# Sequence edits to a nanobody against the UPF0173 metal-dependent hydrolase CMJ57_05685

The target is the UPF0173 metal-dependent hydrolase CMJ57_05685 from Planctomycetota.

Target sequence: MPLKITYHGHSTFLLDDGTHRLLLDPFHDDNPSCTTPAEAIQCTHILVSHGHEDHMADAANIALRCKATVFATHEITTYLGEQGVTDLEPGNTGGCIQAPFGSIDFTPALHSSSFQGRYMGDPLGAVITMGGHRTYFAGDTALFSDMKLIKTLYRPDIAILPIGDRFTMGPKHAAMAAEWISPRLVIPCHYNTWDPIRVDHQLFNPAGIETRFLEPGQTLETESIS

Starting nanobody, numbered sequentially along the chain: EVQLVESGGGVVQPGGSLRLSCAASGFDIELYDMYWYRQAAGIERELIASIFMSNRTKYVDSVKGRFTISRDNSENTMYLQMNSLRAEDTGLYYCAAEARGGAAAPSRGDFLYWGQGTLVTVSS

All structures and outcomes are computed rather than measured, with each edit judged by how a structure prediction model scores the interface.

## 1. Glutamate 98 to threonine

Changing glutamate 98 to threonine in CDR3 lowers predicted affinity relative to the starting design, which serves as the reference until an edit improves on it. Glu98 hydrogen-bonds to target Ser114 and to the backbone of Gln116 and Gly117. The variant cannot be placed reliably, but threonine is probably too short to span these partners and lacks a carboxylate to accept several hydrogen bonds.

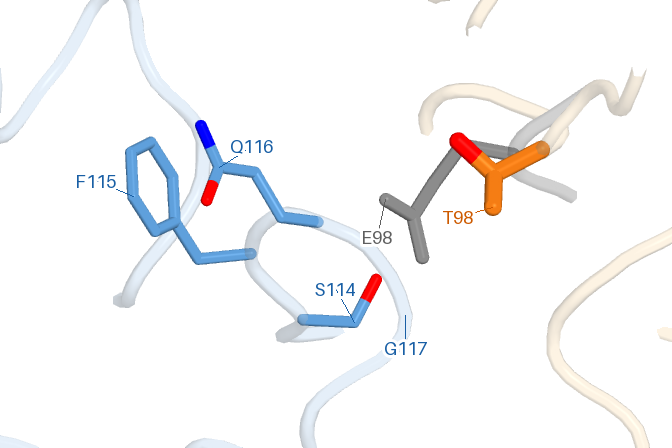
Glutamate 98 (gray) to threonine (orange), with target Ser114, Phe115, Gln116 and Gly117 in blue. Each close-up shows one of several predicted models, with close polar atoms joined by dashes; the text goes by what most predictions agree on, which may be fewer bonds.

## 2. Arginine 56 to tyrosine and alanine 99 to glutamine

Together, arginine 56 to tyrosine in CDR2 and alanine 99 to glutamine in CDR3 are predicted to weaken binding greatly. Arg56 forms salt bridges with target Asp30 and Glu53 and hydrogen-bonds to the Ala57 backbone, whereas Ala99 only grazes target Ser112 and Ser114. Removing a positive charge beside two carboxylates is a plausible cause, although the new pose is uncertain and neither edit is isolated.

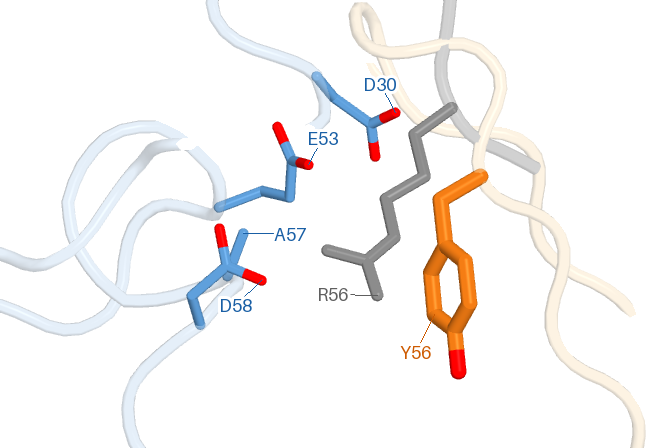
Arginine 56 to tyrosine, with target Asp30, Glu53, Ala57 and Asp58.

## 3. Serine 54 to aspartate

The design with serine 54 to aspartate in CDR2 is inferior by the score. Ser54 rests against target Phe27 and hydrogen-bonds to Glu53. No dependable pose emerges for the variant, but aspartate would replace a hydrogen-bond donor with a negative charge that probably repels this glutamate.

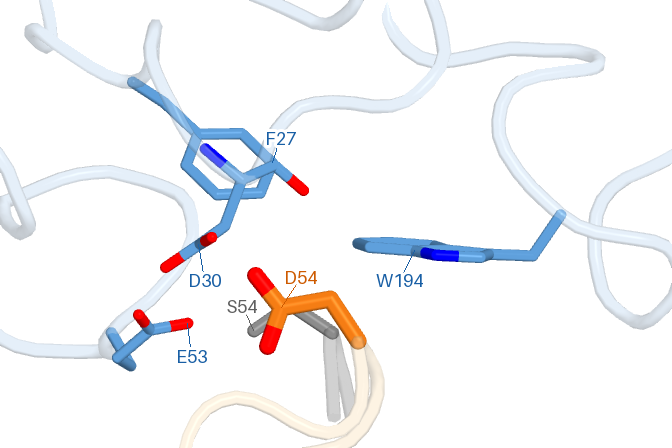
Serine 54 to aspartate, overlaid on the reference pose, with target Phe27, Asp30, Glu53 and Trp194.

## 4. Arginine 100 to tyrosine and phenylalanine 111 to leucine

With two CDR3 edits, arginine 100 to tyrosine and phenylalanine 111 to leucine, predicted affinity is much lower. In the reference, Arg100 lies against target His52 and forms a salt bridge with Asp54, while Phe111 contacts target Ser114 and Tyr119. The variant's contacts are uncertain, and this design alone cannot apportion the loss between the edits.

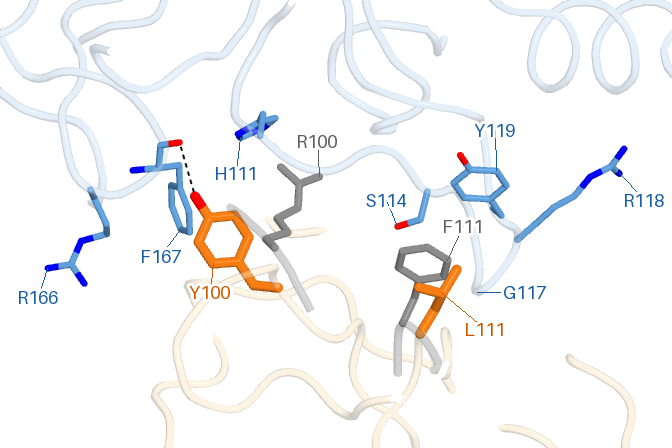
Arginine 100 to tyrosine and phenylalanine 111 to leucine, with target residues including Ser114, Tyr119 and Phe167.

## 5. Arginine 100 to tyrosine

On its own, arginine 100 to tyrosine is predicted to weaken binding greatly, so it could account for the preceding result. The model again settles on no clear pose. Tyrosine might stack against target His52, but it cannot form the salt bridge to Asp54, which suggests that charge matters here.

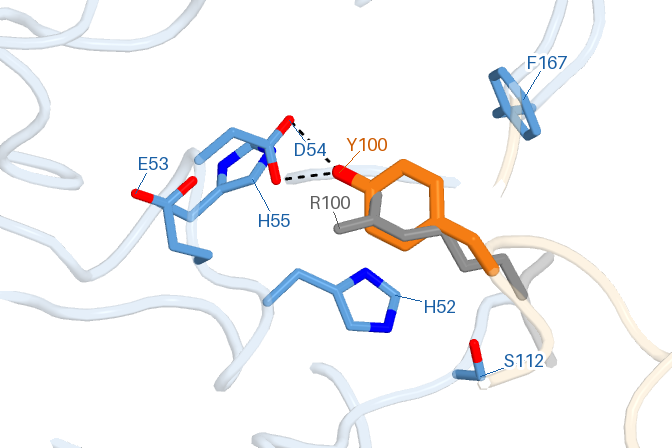
Arginine 100 to tyrosine, with target residues including His52, Asp54 and Phe167.

## 6. Leucine 31 to asparagine

Editing leucine 31 to asparagine in CDR1 gives lower predicted affinity. Leu31 nestles against target Arg166, Phe167 and Pro196. Although the variant's placement is unresolved, a polar amide is probably a poorer partner than leucine for the nonpolar rings of this patch.

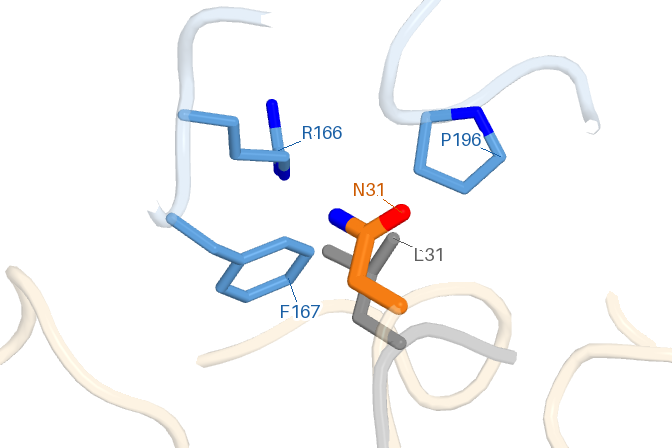
Leucine 31 to asparagine, with target Arg166, Phe167 and Pro196.

## 7. Lysine 58 to arginine

Lysine 58 to arginine in CDR2 leaves predicted affinity about the same. Lys58 only brushes target Tyr79, Phe115 and Gln116. Arginine hydrogen-bonds to Tyr79 and packs against Phe115, and binder Arg100 gains packing with target Asp54. These added contacts bring no evident benefit, and the edit is not kept.

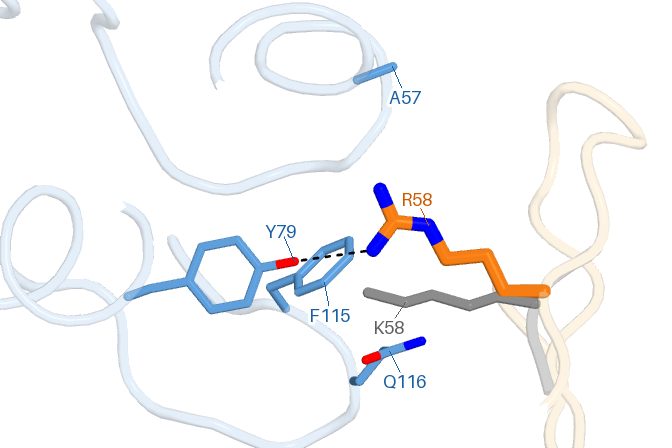
Lysine 58 to arginine, with target Ala57, Tyr79, Phe115 and Gln116.

## 8. Serine 50 to methionine and glycine 101 to isoleucine

Combining serine 50 to methionine in CDR2 with glycine 101 to isoleucine in CDR3 yields a design far inferior by the score. Ser50 hydrogen-bonds to target Gln116, and the Gly101 backbone to target Ser112. Both edits add bulk, and isoleucine could also restrict a loop conformation that glycine allows. Without a reliable pose or separate edits, the cause remains open.

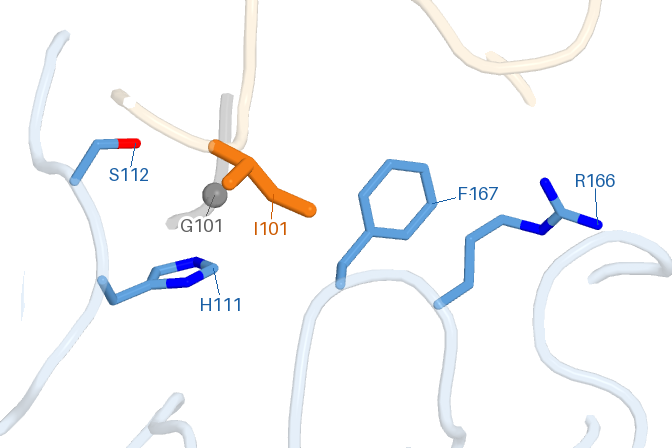
Glycine 101 to isoleucine, with target His111, Ser112, Arg166 and Phe167.

## 9. Arginine 108 to tyrosine

Arginine 108 to tyrosine in CDR3 is predicted to leave binding essentially unchanged. Arg108 makes only marginal contact with target Tyr119, and the new ring finds no consistent partner. Binder Arg100 gains packing against target Phe167, without apparent advantage.

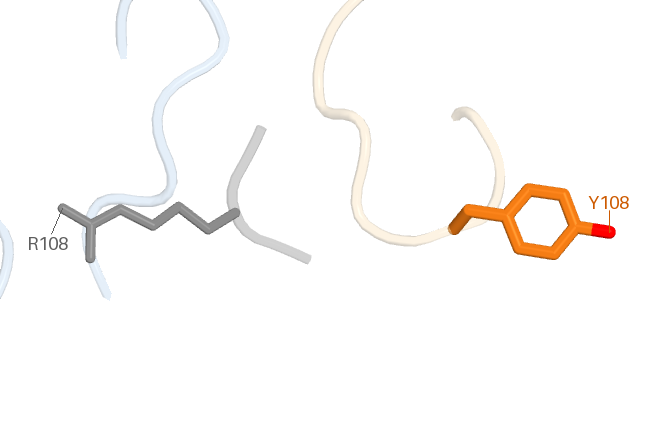
Arginine 108 to tyrosine, with the reference overlaid on the new pose and no target residue near enough to draw.

## 10. Arginine 108 to valine

With arginine 108 to valine, the design is comparable to the reference by the score. Valine has no persistent target contact, so both arginine's charge and its light touch on target Tyr119 appear dispensable.

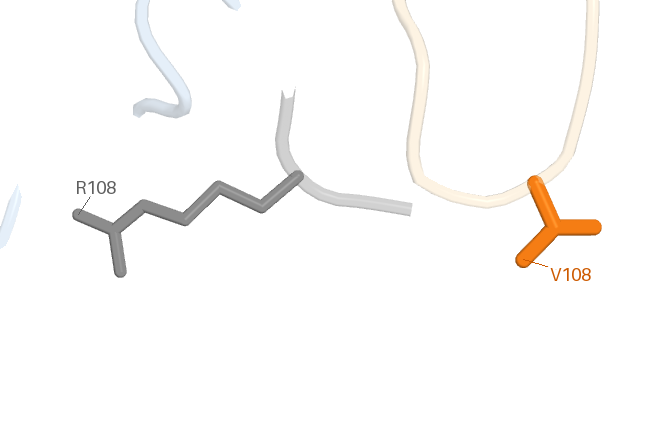
Arginine 108 to valine, with the reference overlaid on the new pose and no target residue within drawing range.

## 11. Arginine 108 to lysine

Changing arginine 108 to lysine has little effect on predicted affinity. Lysine keeps the charge but does not steadily engage the target, while binder Arg100 again picks up target Phe167. Aromatic, branched and basic replacements thus fare alike, as expected of a peripheral position, and none is carried forward.

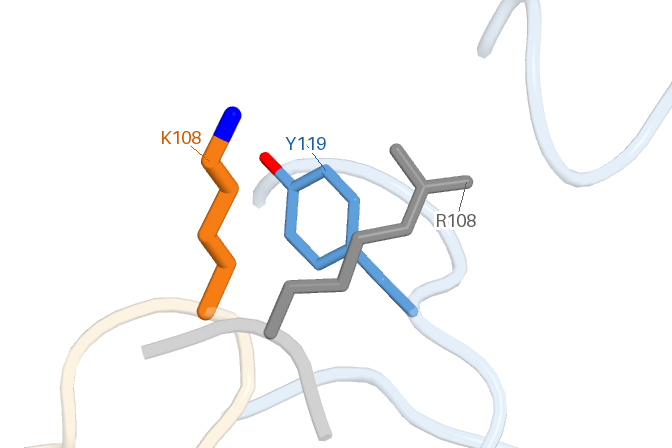
Arginine 108 to lysine, with target Tyr119.

## 12. Serine 50 to isoleucine

Serine 50 to isoleucine leaves predicted affinity roughly level, and the starting design remains the reference. The hydrogen bond to target Gln116 gives way to a glancing contact, and binder Phe52 loses its packing against target Phe115. Neither interaction therefore seems essential. This tolerance casts suspicion on the Gly101 edit in design 8, although methionine at position 50 may behave differently from isoleucine.

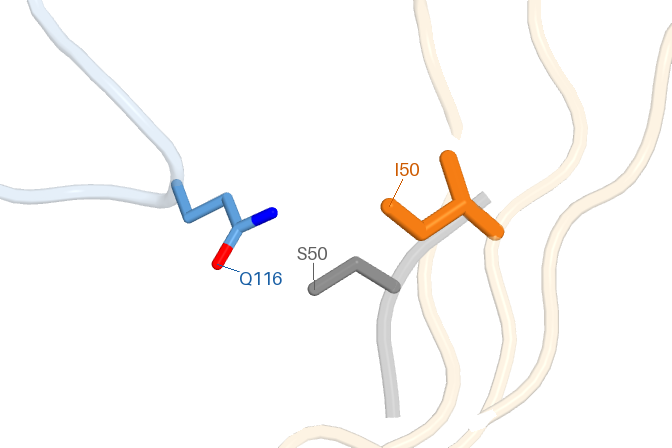
Serine 50 to isoleucine, with target Gln116.

## 13. Phenylalanine 111 to leucine

Alone, phenylalanine 111 to leucine is predicted to strengthen binding, and this design becomes the reference. Phe111 packs against target Ser114 and Tyr119, whereas leucine only skims Ser114, Gly117, Arg118 and Tyr119. These lighter contacts do not explain the gain, though a smaller side chain may fit more easily beside this loop. In design 8, the Arg100 edit evidently masked the benefit.

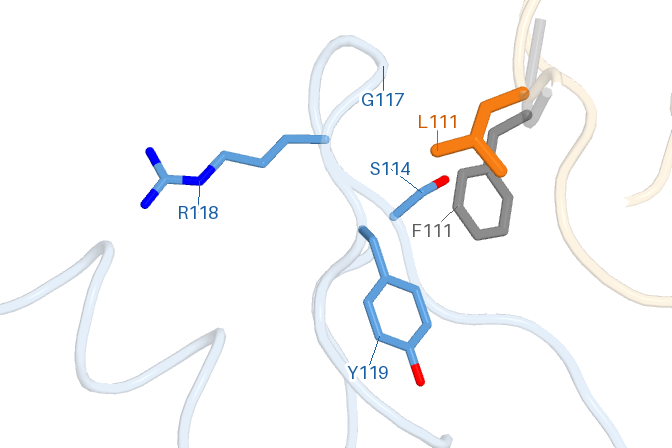
Phenylalanine 111 to leucine, with target Ser114, Gly117, Arg118 and Tyr119.

## 14. Phenylalanine 52 to methionine

Phenylalanine 52 to methionine in CDR2 gives much lower predicted affinity than the new reference. Phe52 lies against target Glu53, Phe115 and Gln116, of which methionine retains only Glu53. The hydrogen bonds from binder Ser50 to target Gln116 and from binder Ser54 to target Glu53 also disappear, suggesting that the rigid ring helps seat its neighbours.

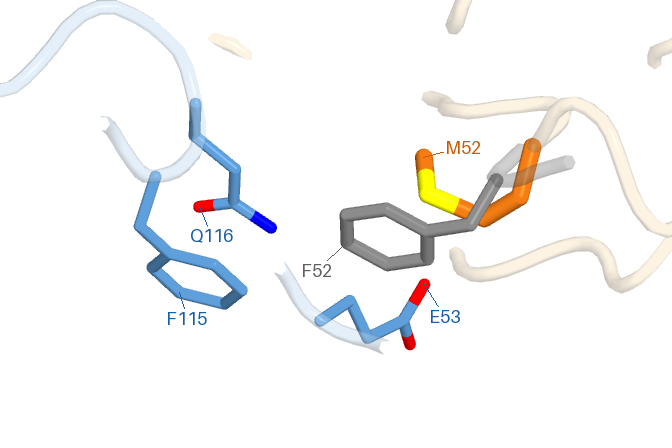
Phenylalanine 52 to methionine, with target Glu53, Phe115 and Gln116.

## 15. Lysine 58 to leucine and glycine 102 to alanine

The design pairing lysine 58 to leucine in CDR2 with glycine 102 to alanine in CDR3 is far superior by the score and becomes the reference, retaining Leu111. Leu58 keeps lysine's faint contacts with target Phe115 and Gln116 but not Tyr79, and position 102 has no stable target contact before or after. The contacts do not account for the gain. Leucine may suit the nearby aromatic surface, or alanine may stiffen CDR3, but neither edit can be credited separately.

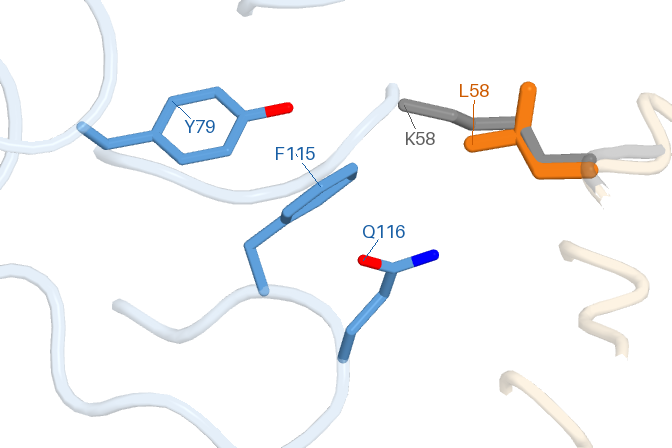
Lysine 58 to leucine, with target Tyr79, Phe115 and Gln116.

## 16. Phenylalanine 52 to histidine

Editing phenylalanine 52 to histidine is predicted to weaken binding sharply, so the reference stands. Histidine preserves packing with target Glu53 and Phe115 but, like methionine, loses Gln116. A smaller, more polar ring apparently cannot cover the same surface.

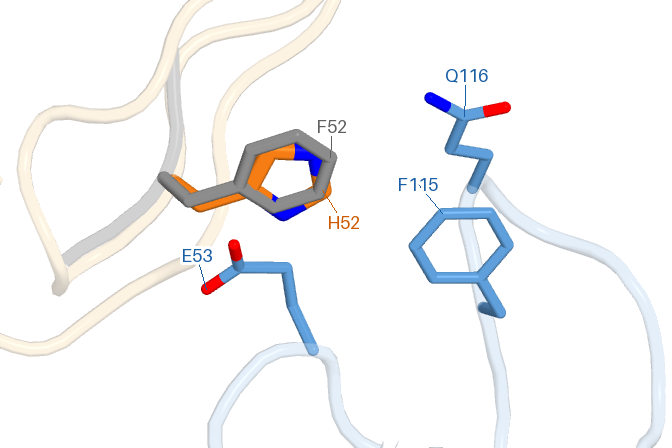
Phenylalanine 52 to histidine, with target Glu53, Phe115 and Gln116.

## The final design and what the predictions favor

Design 15 is the best overall, combining lysine 58 to leucine, glycine 102 to alanine and phenylalanine 111 to leucine. Its predicted affinity is far higher than that of the starting nanobody, and its interface is modelled with confidence.

Final sequence: EVQLVESGGGVVQPGGSLRLSCAASGFDIELYDMYWYRQAAGIERELIASIFMSNRTLYVDSVKGRFTISRDNSENTMYLQMNSLRAEDTGLYYCAAEARGAAAAPSRGDLLYWGQGTLVTVSS

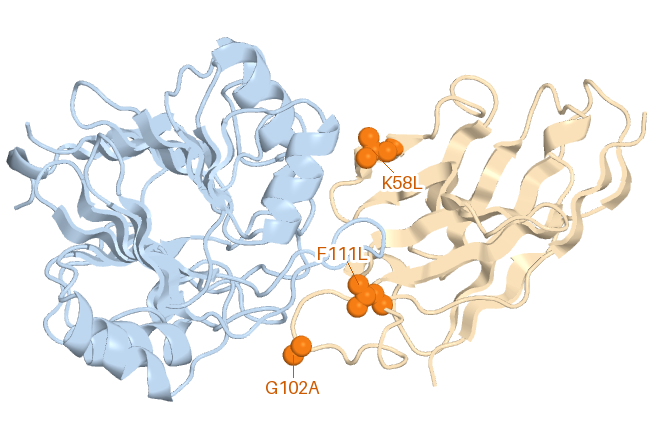
The final complex, with the target pale blue, the binder pale orange and the side chains that differ from the start as orange spheres.

The predictions favor positive charge opposite the target's acidic residues, with binder Arg100 pairing with Asp54 and, on less direct evidence, binder Arg56 with Asp30 and Glu53. They also favor a small hydrogen-bond donor at binder position 54 and a long carboxylate at 98, where glutamate holds the target loop from Ser114 to Gly117.

For packing, the preferred binder residues are Phe52, reaching from target Glu53 to Gln116, and Leu31, beside target Phe167 and Pro196. Leucine is favored over phenylalanine at 111, and in the final model it lies against target Gly117, Arg118 and Tyr119. Binder Leu58 and Ala102 are supported only as a pair. Binder Tyr35, Leu47, Met53 and Leu112 also contact the target but are untested, while position 108 tolerates varied side chains and 50 accepts isoleucine.

The predictions disfavor tyrosine in place of Arg100, a negative charge at 54, a short side chain at 98, a polar one at 31, and methionine or histidine at 52. Tyrosine at 56 and bulk at Gly101 also warrant caution, although each appears only alongside another edit.